# Minibinder variants against a UspA domain-containing protein

The target is a UspA domain-containing protein from unclassified Gammaproteobacteria.

Target sequence: MTNYLVPIDLAEEEFSEKVVGTAVQMATGVEDAQIYLMTVIPGIPAGIDVRYAVRGEMHGSADYPLQEWKEEMSKRLGGFAAEHVPQSMRAGTVVRNGTVYREIVEVAKDLDIGQIVMGAHSPTLADFLLGPNSARVARHAGCTVTVVREK

Starting binder sequence: MSLLEKFLELYKKIRKNPFLKEGLLEALKKSKEEEPDKDAVEELIKVIEAGDKASPEELADAVKRFINAFPPRIQRYMEMWIEFQLEKLQ

Predicted structure:
């Protein structure tokens, strides 16, 4: 398979550059290599969350629907891809919200991904309790998973 | 510009639009029990409902407490969302 999936975190641009750069290096020289970038965005916090994004609950069309937020994140992810993924390999971008590892595994299946290239960043509280997302992806993915370390 | 300053700038624009202000209050009220600091959310709601009766310092303090309850990663996404909203409200 020549399809690569590269999950990144838009909140961690510098490390995300390293993760994407690793994938590009791996794909260099691979015939018909295609790279998809993806990100799993968190739920929107209380006062700015999905309620603004859900039409009708806010008494106006000027609310901030979840779809518009996902489109903005897709625009930012697309800009990141344009800057860091050569056009010849740039297959597309995917924005999801929900449980990080589950969304990654689902997208990898849907796009028939041959290899996931993802970061292992500093542990969060969720990582401590549930295990890091890279380990959960590696456990559940049906394809090769490459883990890029910060150091 | 800090996340606090961006939030306060967004709020200045929101308070001029009754639909946006009510939307913000509704979102805070509906998600309060799921927030990391329920008392911070409740205080922010009270300050927003008080409008001009709350001092600028009371508003800033409530917003700061609300923001600081979230992990840094989430604060960065809050910042991106606020930037997006500020662009739309110009």
């Amino acid at each position: 398979m020549t399809n690569y999936l590269v999950p990144i975190d838009l909140a961690e641009e510098e490390f995300s550059e390293k993760v994407v750069g690793t994938a590009v290096q791996m794909a260099t020289g691979v015939e018909d290599a295609q790279i998809y970038l993806m990100t799993v965005i968190p739920g929107i916090p209380a006062g700015i969350d999905v309620r603004y994004a859900v039409r009708g609950e806010m008494h106006g069309s000027a609310d901030y629907p979840l779809q518009e937020w996902k489109e903005e994140m897709s625009k930012r992810l697309g800009g990141f891809a344009a800057e860091h993924v050569p056009q010849s390999m740039r297959a597309g971008t995917v924005v999801r919200n929900g449980t990080v590892y589950r969304e990654i595994v689902e997208v990898a299946k849907d796009l028939d991904i041959g290899q996931i290239v993802m970061g292992a960043h500093s542990p969060t509280l969720a990582d401590f309790l549930l295990g890091p997302n890279s380990a959960r992806v590696a456990r559940h993915a049906g394809c090769t998973v490459t883990v890029v370390r910060e150091k | 510009m800090s996340l606090l300053e961006k939030f306060l700038e967004l709020y200045k624009k929101i308070r001029k639009n009754p639909f946006l202000k009510e939307g913000l209050l509704e979102a805070l009220k509906k998600s309060k029990e799921e927030e990391p600091d329920k008392d911070a959310v409740e205080e922010l709601i009270k300050v927003i409902e008080a409008g001009d009766k709350a001092s600028p310092e009371e508003l800033a303090d409530a917003v700061k407490r609300f923001i600081n309850a979230f992990p840094p990663r989430i604060q960065r996404y809050m910042e991106m969302w606020i930037e997006f909203q500020l662009e739309k409200l110009q």

All structures and binding changes here are computed predictions, and none has been measured.

## Binder helix 5 and its neighbors

The first variant is F19->I + F66->W + Y77->M. Binder F19 has no steady contact, and F66 grazes target G47. Y77 hydrogen-bonds to target D9 and the L10 backbone and rests against A11, I41, P42 and M73. The predicted loss is large, with no reliable binding geometry. Methionine cannot reproduce tyrosine's hydrogen bonds, a plausible cause, though the other replacements may contribute.

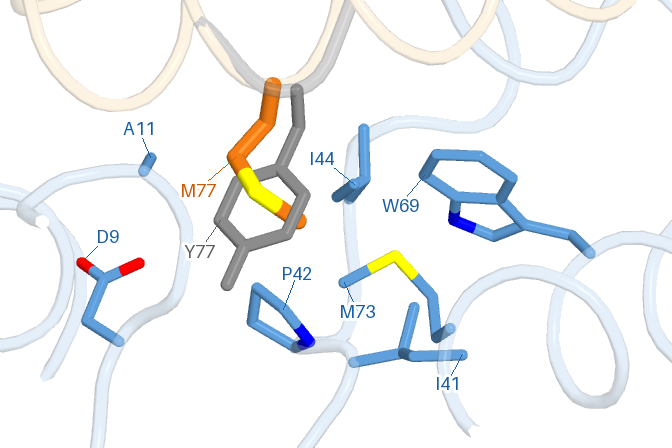
Y77->M, old side chain gray and new orange, with target residues including D9, A11 and P42 in blue. Each close-up shows one of several predicted models, with close polar atoms joined by dashes; the text follows the consensus of the predictions, so the two can differ.

E87->K reverses a binder charge near target E72, which is also negative. It is predicted to be tolerated, and the starting design remains the baseline. K87 finds no steady partner, and removing the apparent repulsion seems to matter little alone.

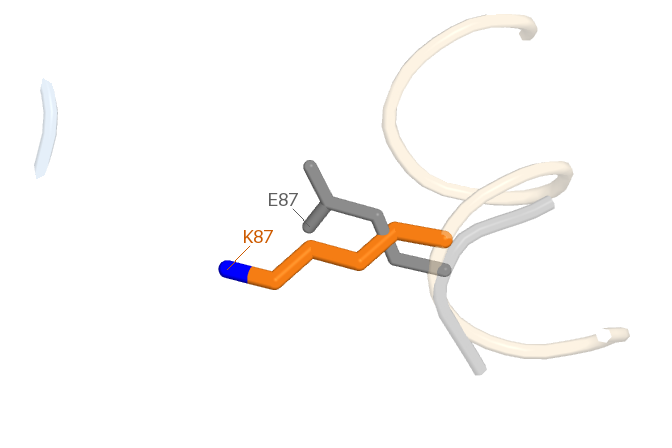
E87->K, with no target residue close enough to draw.

In A27->D + E35->F + F84->L, binder A27 starts against target Y52, E35 brushes A46, and F84 lies across E68, W69 and E72. Predicted binding is about unchanged, so the baseline stays. D27 and F35 make only glancing contacts, while L84 retains target E68 and E72, suggesting that position 84 does not require a ring.

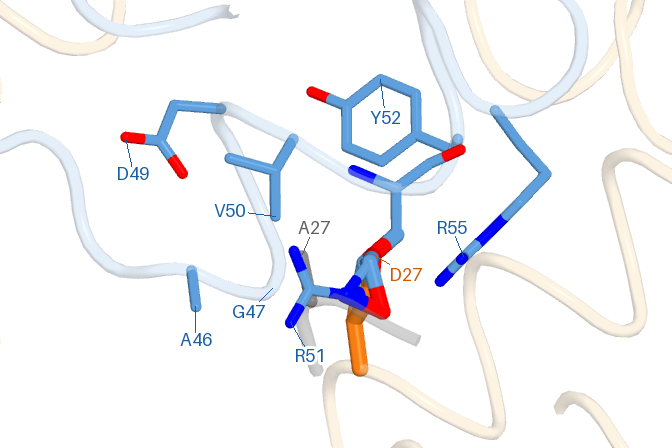
A27->D near target V50, R51 and Y52.

## Around target D9 and A11

E26->Y + R76->F + Y77->M involves binder E26, which lacks a steady contact; binder R76, which touches target A11 near the target's own R76; and Y77, with its bonds to target D9 and L10. The set is computed to be strongly unfavorable, and its placement is uncertain. Two large losses now share Y77->M, which implicates the tyrosine without isolating it.

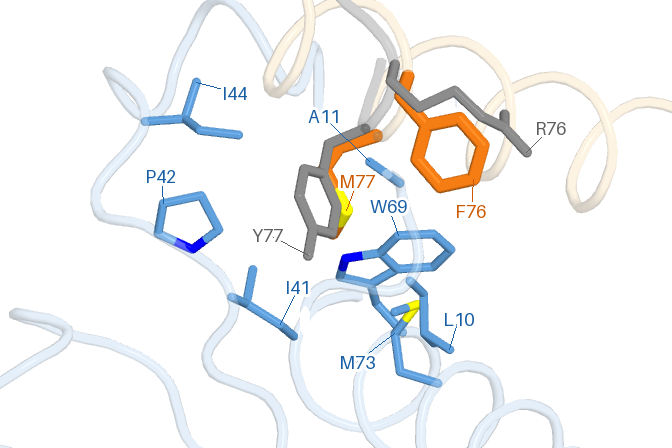
Y77->M and R76->F with target L10, A11, P42 and M73.

Next is E26->I + F66->Y + R73->I. Binder E26 and F66 have little or no contact, whereas R73 forms a salt bridge with target D9. A large predicted loss follows, again without a dependable pose. Isoleucine cannot pair with aspartate, which may explain part of it.

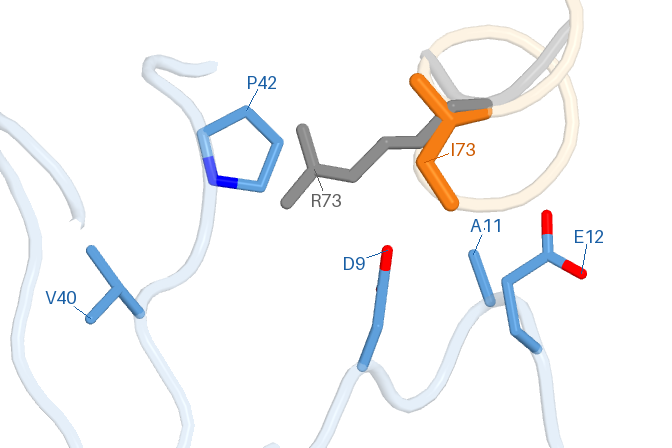
R73->I laid onto the earlier design's pose, near target D9, E12 and P42.

F19->M changes a binder helix 2 residue with no steady target contact. The prediction is neutral, and the baseline is kept. M19 likewise finds no partner, so the ring appears dispensable.

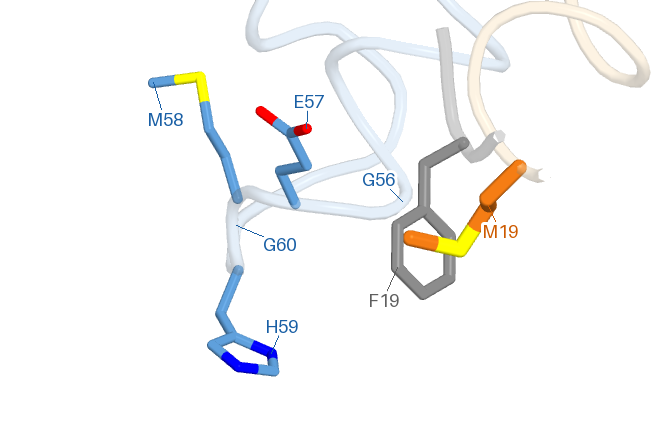
F19->M with target E57, M58 and H59.

## The target's W69 helix and the I48 loop

F70->Y + F84->L + E87->K alters binder F70, against target P45; F84, against E68, W69 and E72; and E87, near E72. This is computed to be favorable and becomes the baseline. Y70 has no steady contact, L84 keeps target E68 and E72, and K87 sits near the like-charged K75. Elsewhere, binder E35 gains a hydrogen bond to the target G47 backbone, and W81 reaches D49. F84->L and E87->K appeared in neutral variants, so Y70 or the combination may be responsible, but the contacts do not settle it.

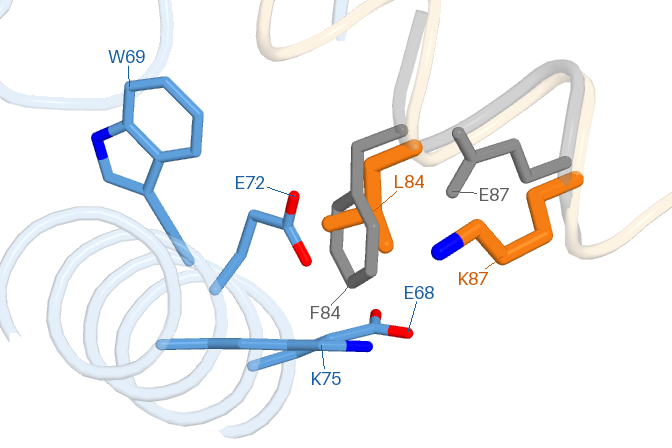
F84->L and E87->K with target E68, W69, E72 and K75.

In L24->Y + W81->F + L84->K, binder L24 initially skims target G47 and V50, W81 touches I44, I48, D49 and W69, and L84 meets E68 and E72. The variant is predicted to be severely damaging. Y24 nevertheless hydrogen-bonds to the target G47 backbone, and F81 keeps the same neighbors. K84 touches only target E72, without a salt bridge. The smaller ring may fill the site less well, or the lysine may sit poorly.

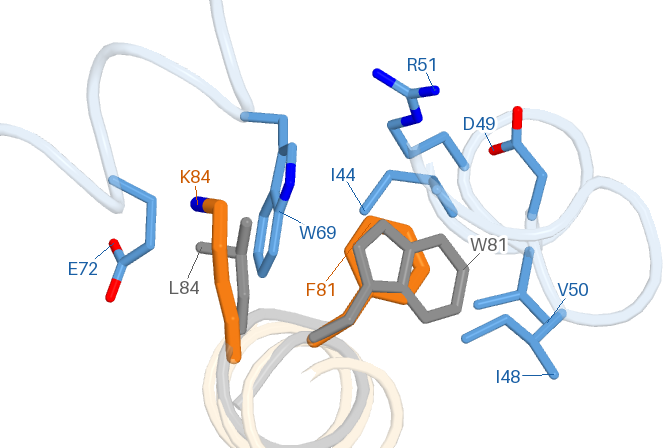
W81->F and L84->K with target I44, I48, W69 and E72.

M78->F + W81->Y replaces binder M78, which lies against target P45 and I48, and the nearby W81, which spans I44, I48, D49 and W69. The result is a predicted loss. Both new rings keep those neighbors, and Y81 hydrogen-bonds to target D49. That bond may not compensate for losing tryptophan's broad surface, although F78 could also fit badly.

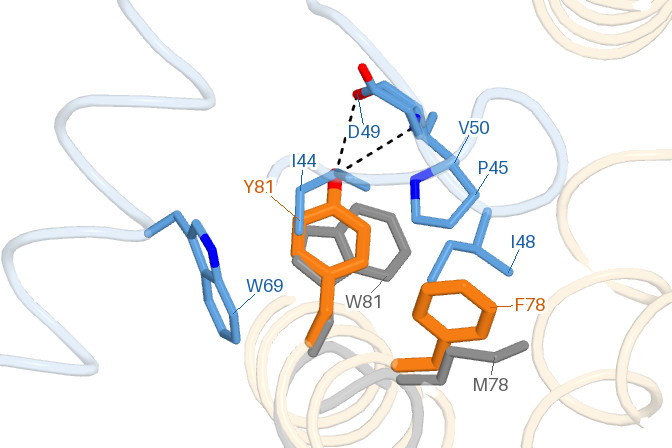
W81->Y and M78->F with target P45, I48, D49 and W69.

I14->V + L28->M + M80->W touches three binder helices. I14 grazes target V50, L28 meets G47, and M80 contacts L10, W69, M73 and R76. It is predicted to be advantageous, and all three are carried forward. V14 remains marginal, M28 adds target A46, and W80 adds A11. Binder Y11 gains a hydrogen bond to the target G47 backbone as E35 loses one. Fuller coverage of a largely nonpolar patch by W80 is a reasonable but untested explanation.

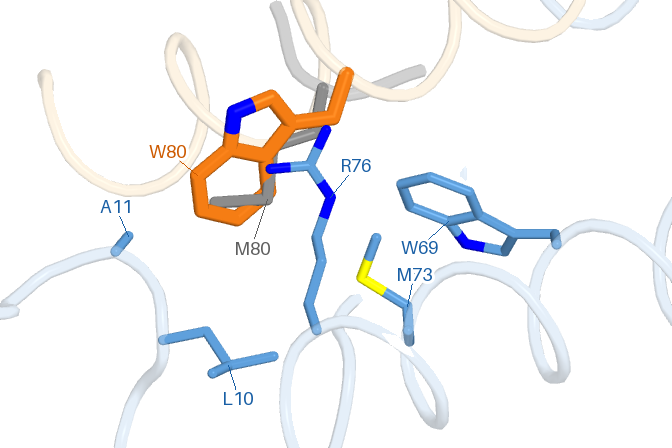
M80->W with target L10, A11, W69, M73 and R76.

## Around target P42, A46 and E68

Before L20->F + E35->H + K88->R, binder L20 touches target A53, E35 hydrogen-bonds to the A46 backbone, and K88 forms a salt bridge with E68. The combination is computed to be unfavorable. F20 keeps target A53, and R88 keeps the bridge while reaching Y64. H35 has no steady contact, however, and binder Y11 loses its bond to target G47, so a looser hold on that loop may be the cost.

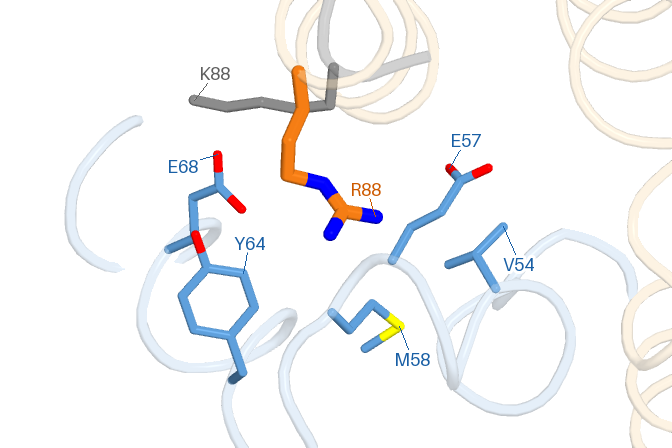
K88->R with target V54, Y64 and E68.

I74->M exchanges the binder side chain resting on target P42. Computed binding hardly moves, leaving the baseline in place. M74 reaches both target P42 and P45, and either nonpolar shape seems adequate against these prolines.

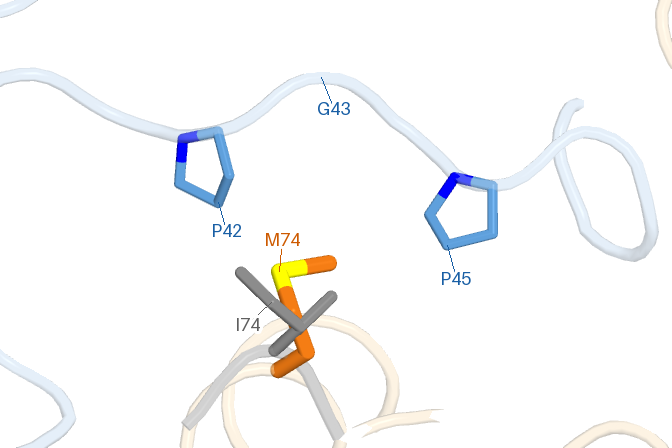
I74->M with target P42, G43 and P45.

R73->W + W81->L replaces the binder's salt bridge partner for target D9, along with the tryptophan that contacts I44, I48, R51 and W69 and hydrogen-bonds to the I48 backbone. The predicted loss is large, and no trustworthy complex emerges. Neither new side chain can preserve its predecessor's polar interaction, so either could be responsible.

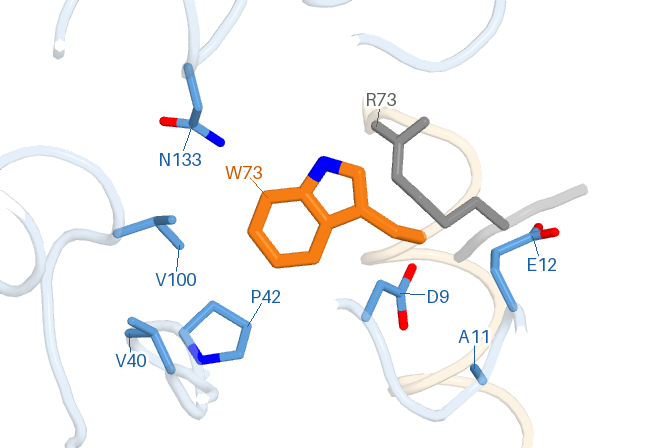
R73->W near target D9, E12 and P42.

In F66->G + R73->K + K88->R, binder F66 now lies against target P45 and G47, while R73 and K88 pair with D9 and E68. This is predicted to be heavily damaging. Both salt bridges survive, but G66 has no steady contact, and binder L10, Y11 and L24 lose contacts with target G47 or I48. Glycine removes a large side chain and tends to destabilize helices, so it may undermine support for this loop. The other replacements cannot be excluded.

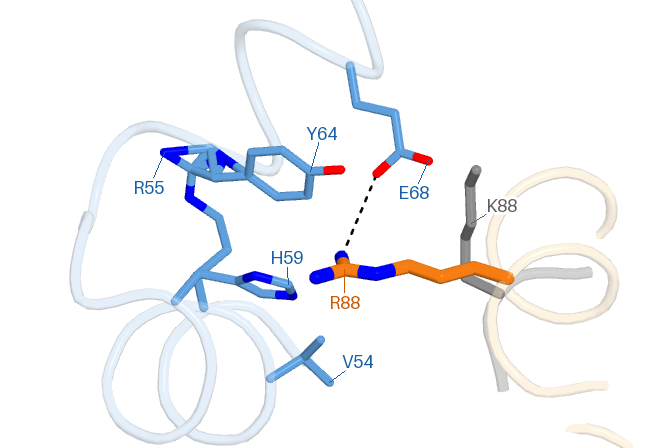
K88->R with target V54, Y64 and E68.

## The interface rim and the target's Y64 helix

F7->N + F19->A removes two binder rings, with F7 against target I48 and F19 just brushing A53. A predicted gain makes this the baseline. N7 and A19 touch those residues only lightly, and binder Y77 loses contact with target W69. The contacts do not explain the improvement.

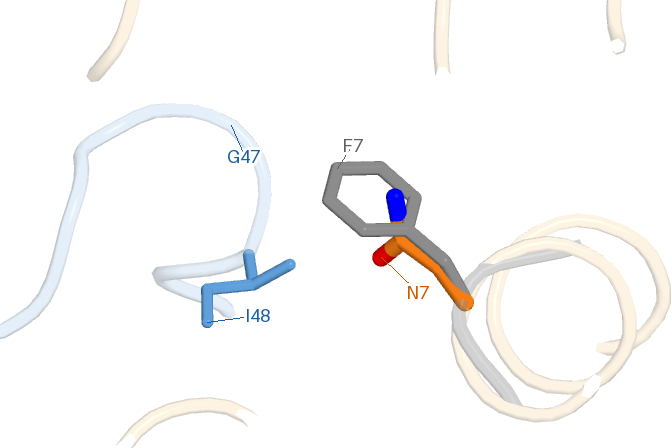
F7->N with target G47 and I48.

K88->L replaces the lysine paired with target E68. It is computed to be favorable and joins the baseline. L88 rests against target Y64 and E68, while binder W81 gains P65, Y77 regains W69, and L20 shifts from A53 to Y52. Compact nonpolar contact apparently outweighs the salt bridge here. Arginine also reached target Y64, but stayed charged and appeared only in combinations with predicted losses.

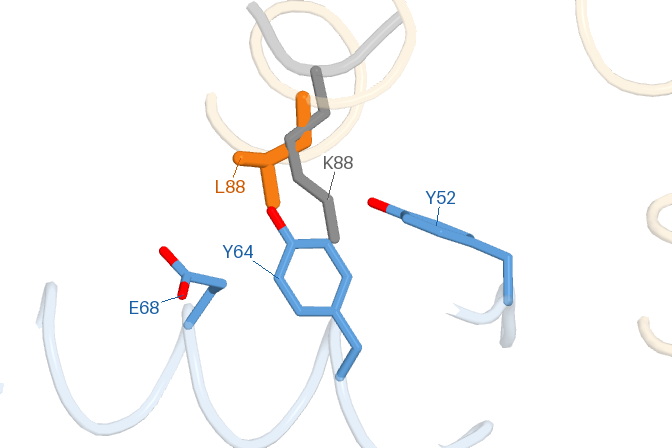
K88->L with target Y52, Y64 and E68.

A69->Q + W80->L + W81->F changes binder A69, which has no steady contact, and both tryptophans. W80 covers target L10, A11, W69 and R76, while W81 contacts I44, I48, P65, L66 and W69. The variant is computed to be very unfavorable and is dropped. Q69 finds no partner, L80 retains only target W69, and F81 loses P65, L66 and the I48 backbone hydrogen bond. Reduced coverage probably outweighs the new bonds from binder Q85 to the target's I48 and V50 backbone.

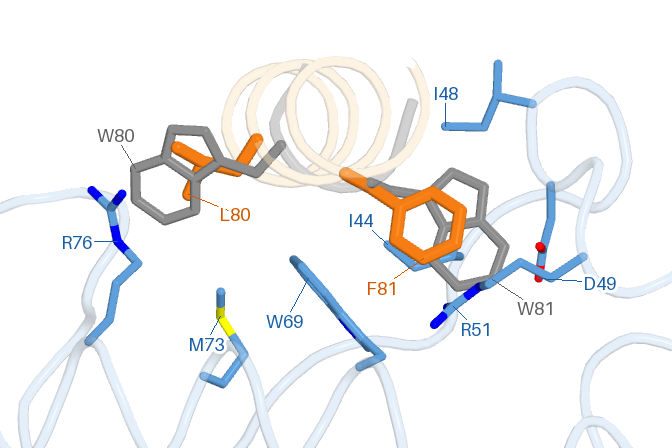
W81->F and W80->L with target I44, I48, W69 and R76.

## What the predictions favor

The best design carries F7->N + I14->V + F19->A + L28->M + F70->Y + M80->W + F84->L + E87->K + K88->L. Its predicted gain over the start is large, and its modelled interface is confident.

Final binder sequence: MSLLEKNLELYKKVRKNPALKEGLLEAMKKSKEEEPDKDAVEELIKVIEAGDKASPEELADAVKRFINAYPPRIQRYMEWWIELQLKLLQ

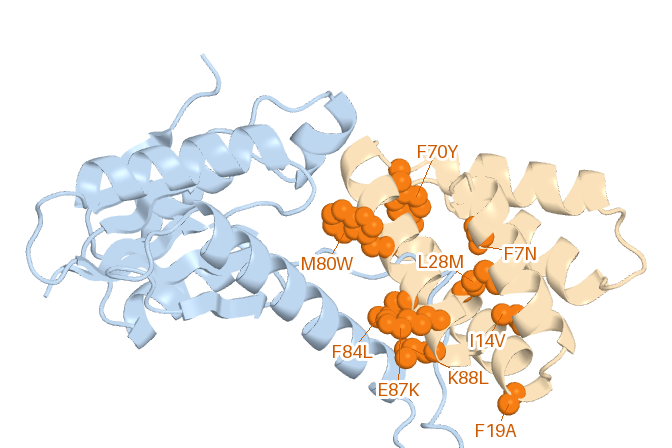
The whole final complex, target pale blue and binder pale orange, with side chains that differ from the start as orange spheres.

The predictions favor an interface carried by binder helix 5, with R73 and Y77 engaging target D9, and tryptophans at 80 and 81 covering the surface around target L10, I44, I48 and W69. Every variant replacing R73, Y77 or W81 brings a predicted loss, though always alongside other replacements.

Nonpolar side chains suit the surrounding binder positions: isoleucine or methionine at 74, methionine at 78, and leucine at 84 and 88. Only L88 has a predicted gain in isolation. Binder Y11, E35 and F66 hold the target's P45 to G47 stretch through backbone hydrogen bonds and ring contact.

The predictions argue against shrinking either tryptophan, removing the polar partners of target D9, or putting glycine at binder position 66. They also caution against assuming that an added hydrogen bond or a preserved salt bridge makes a better design.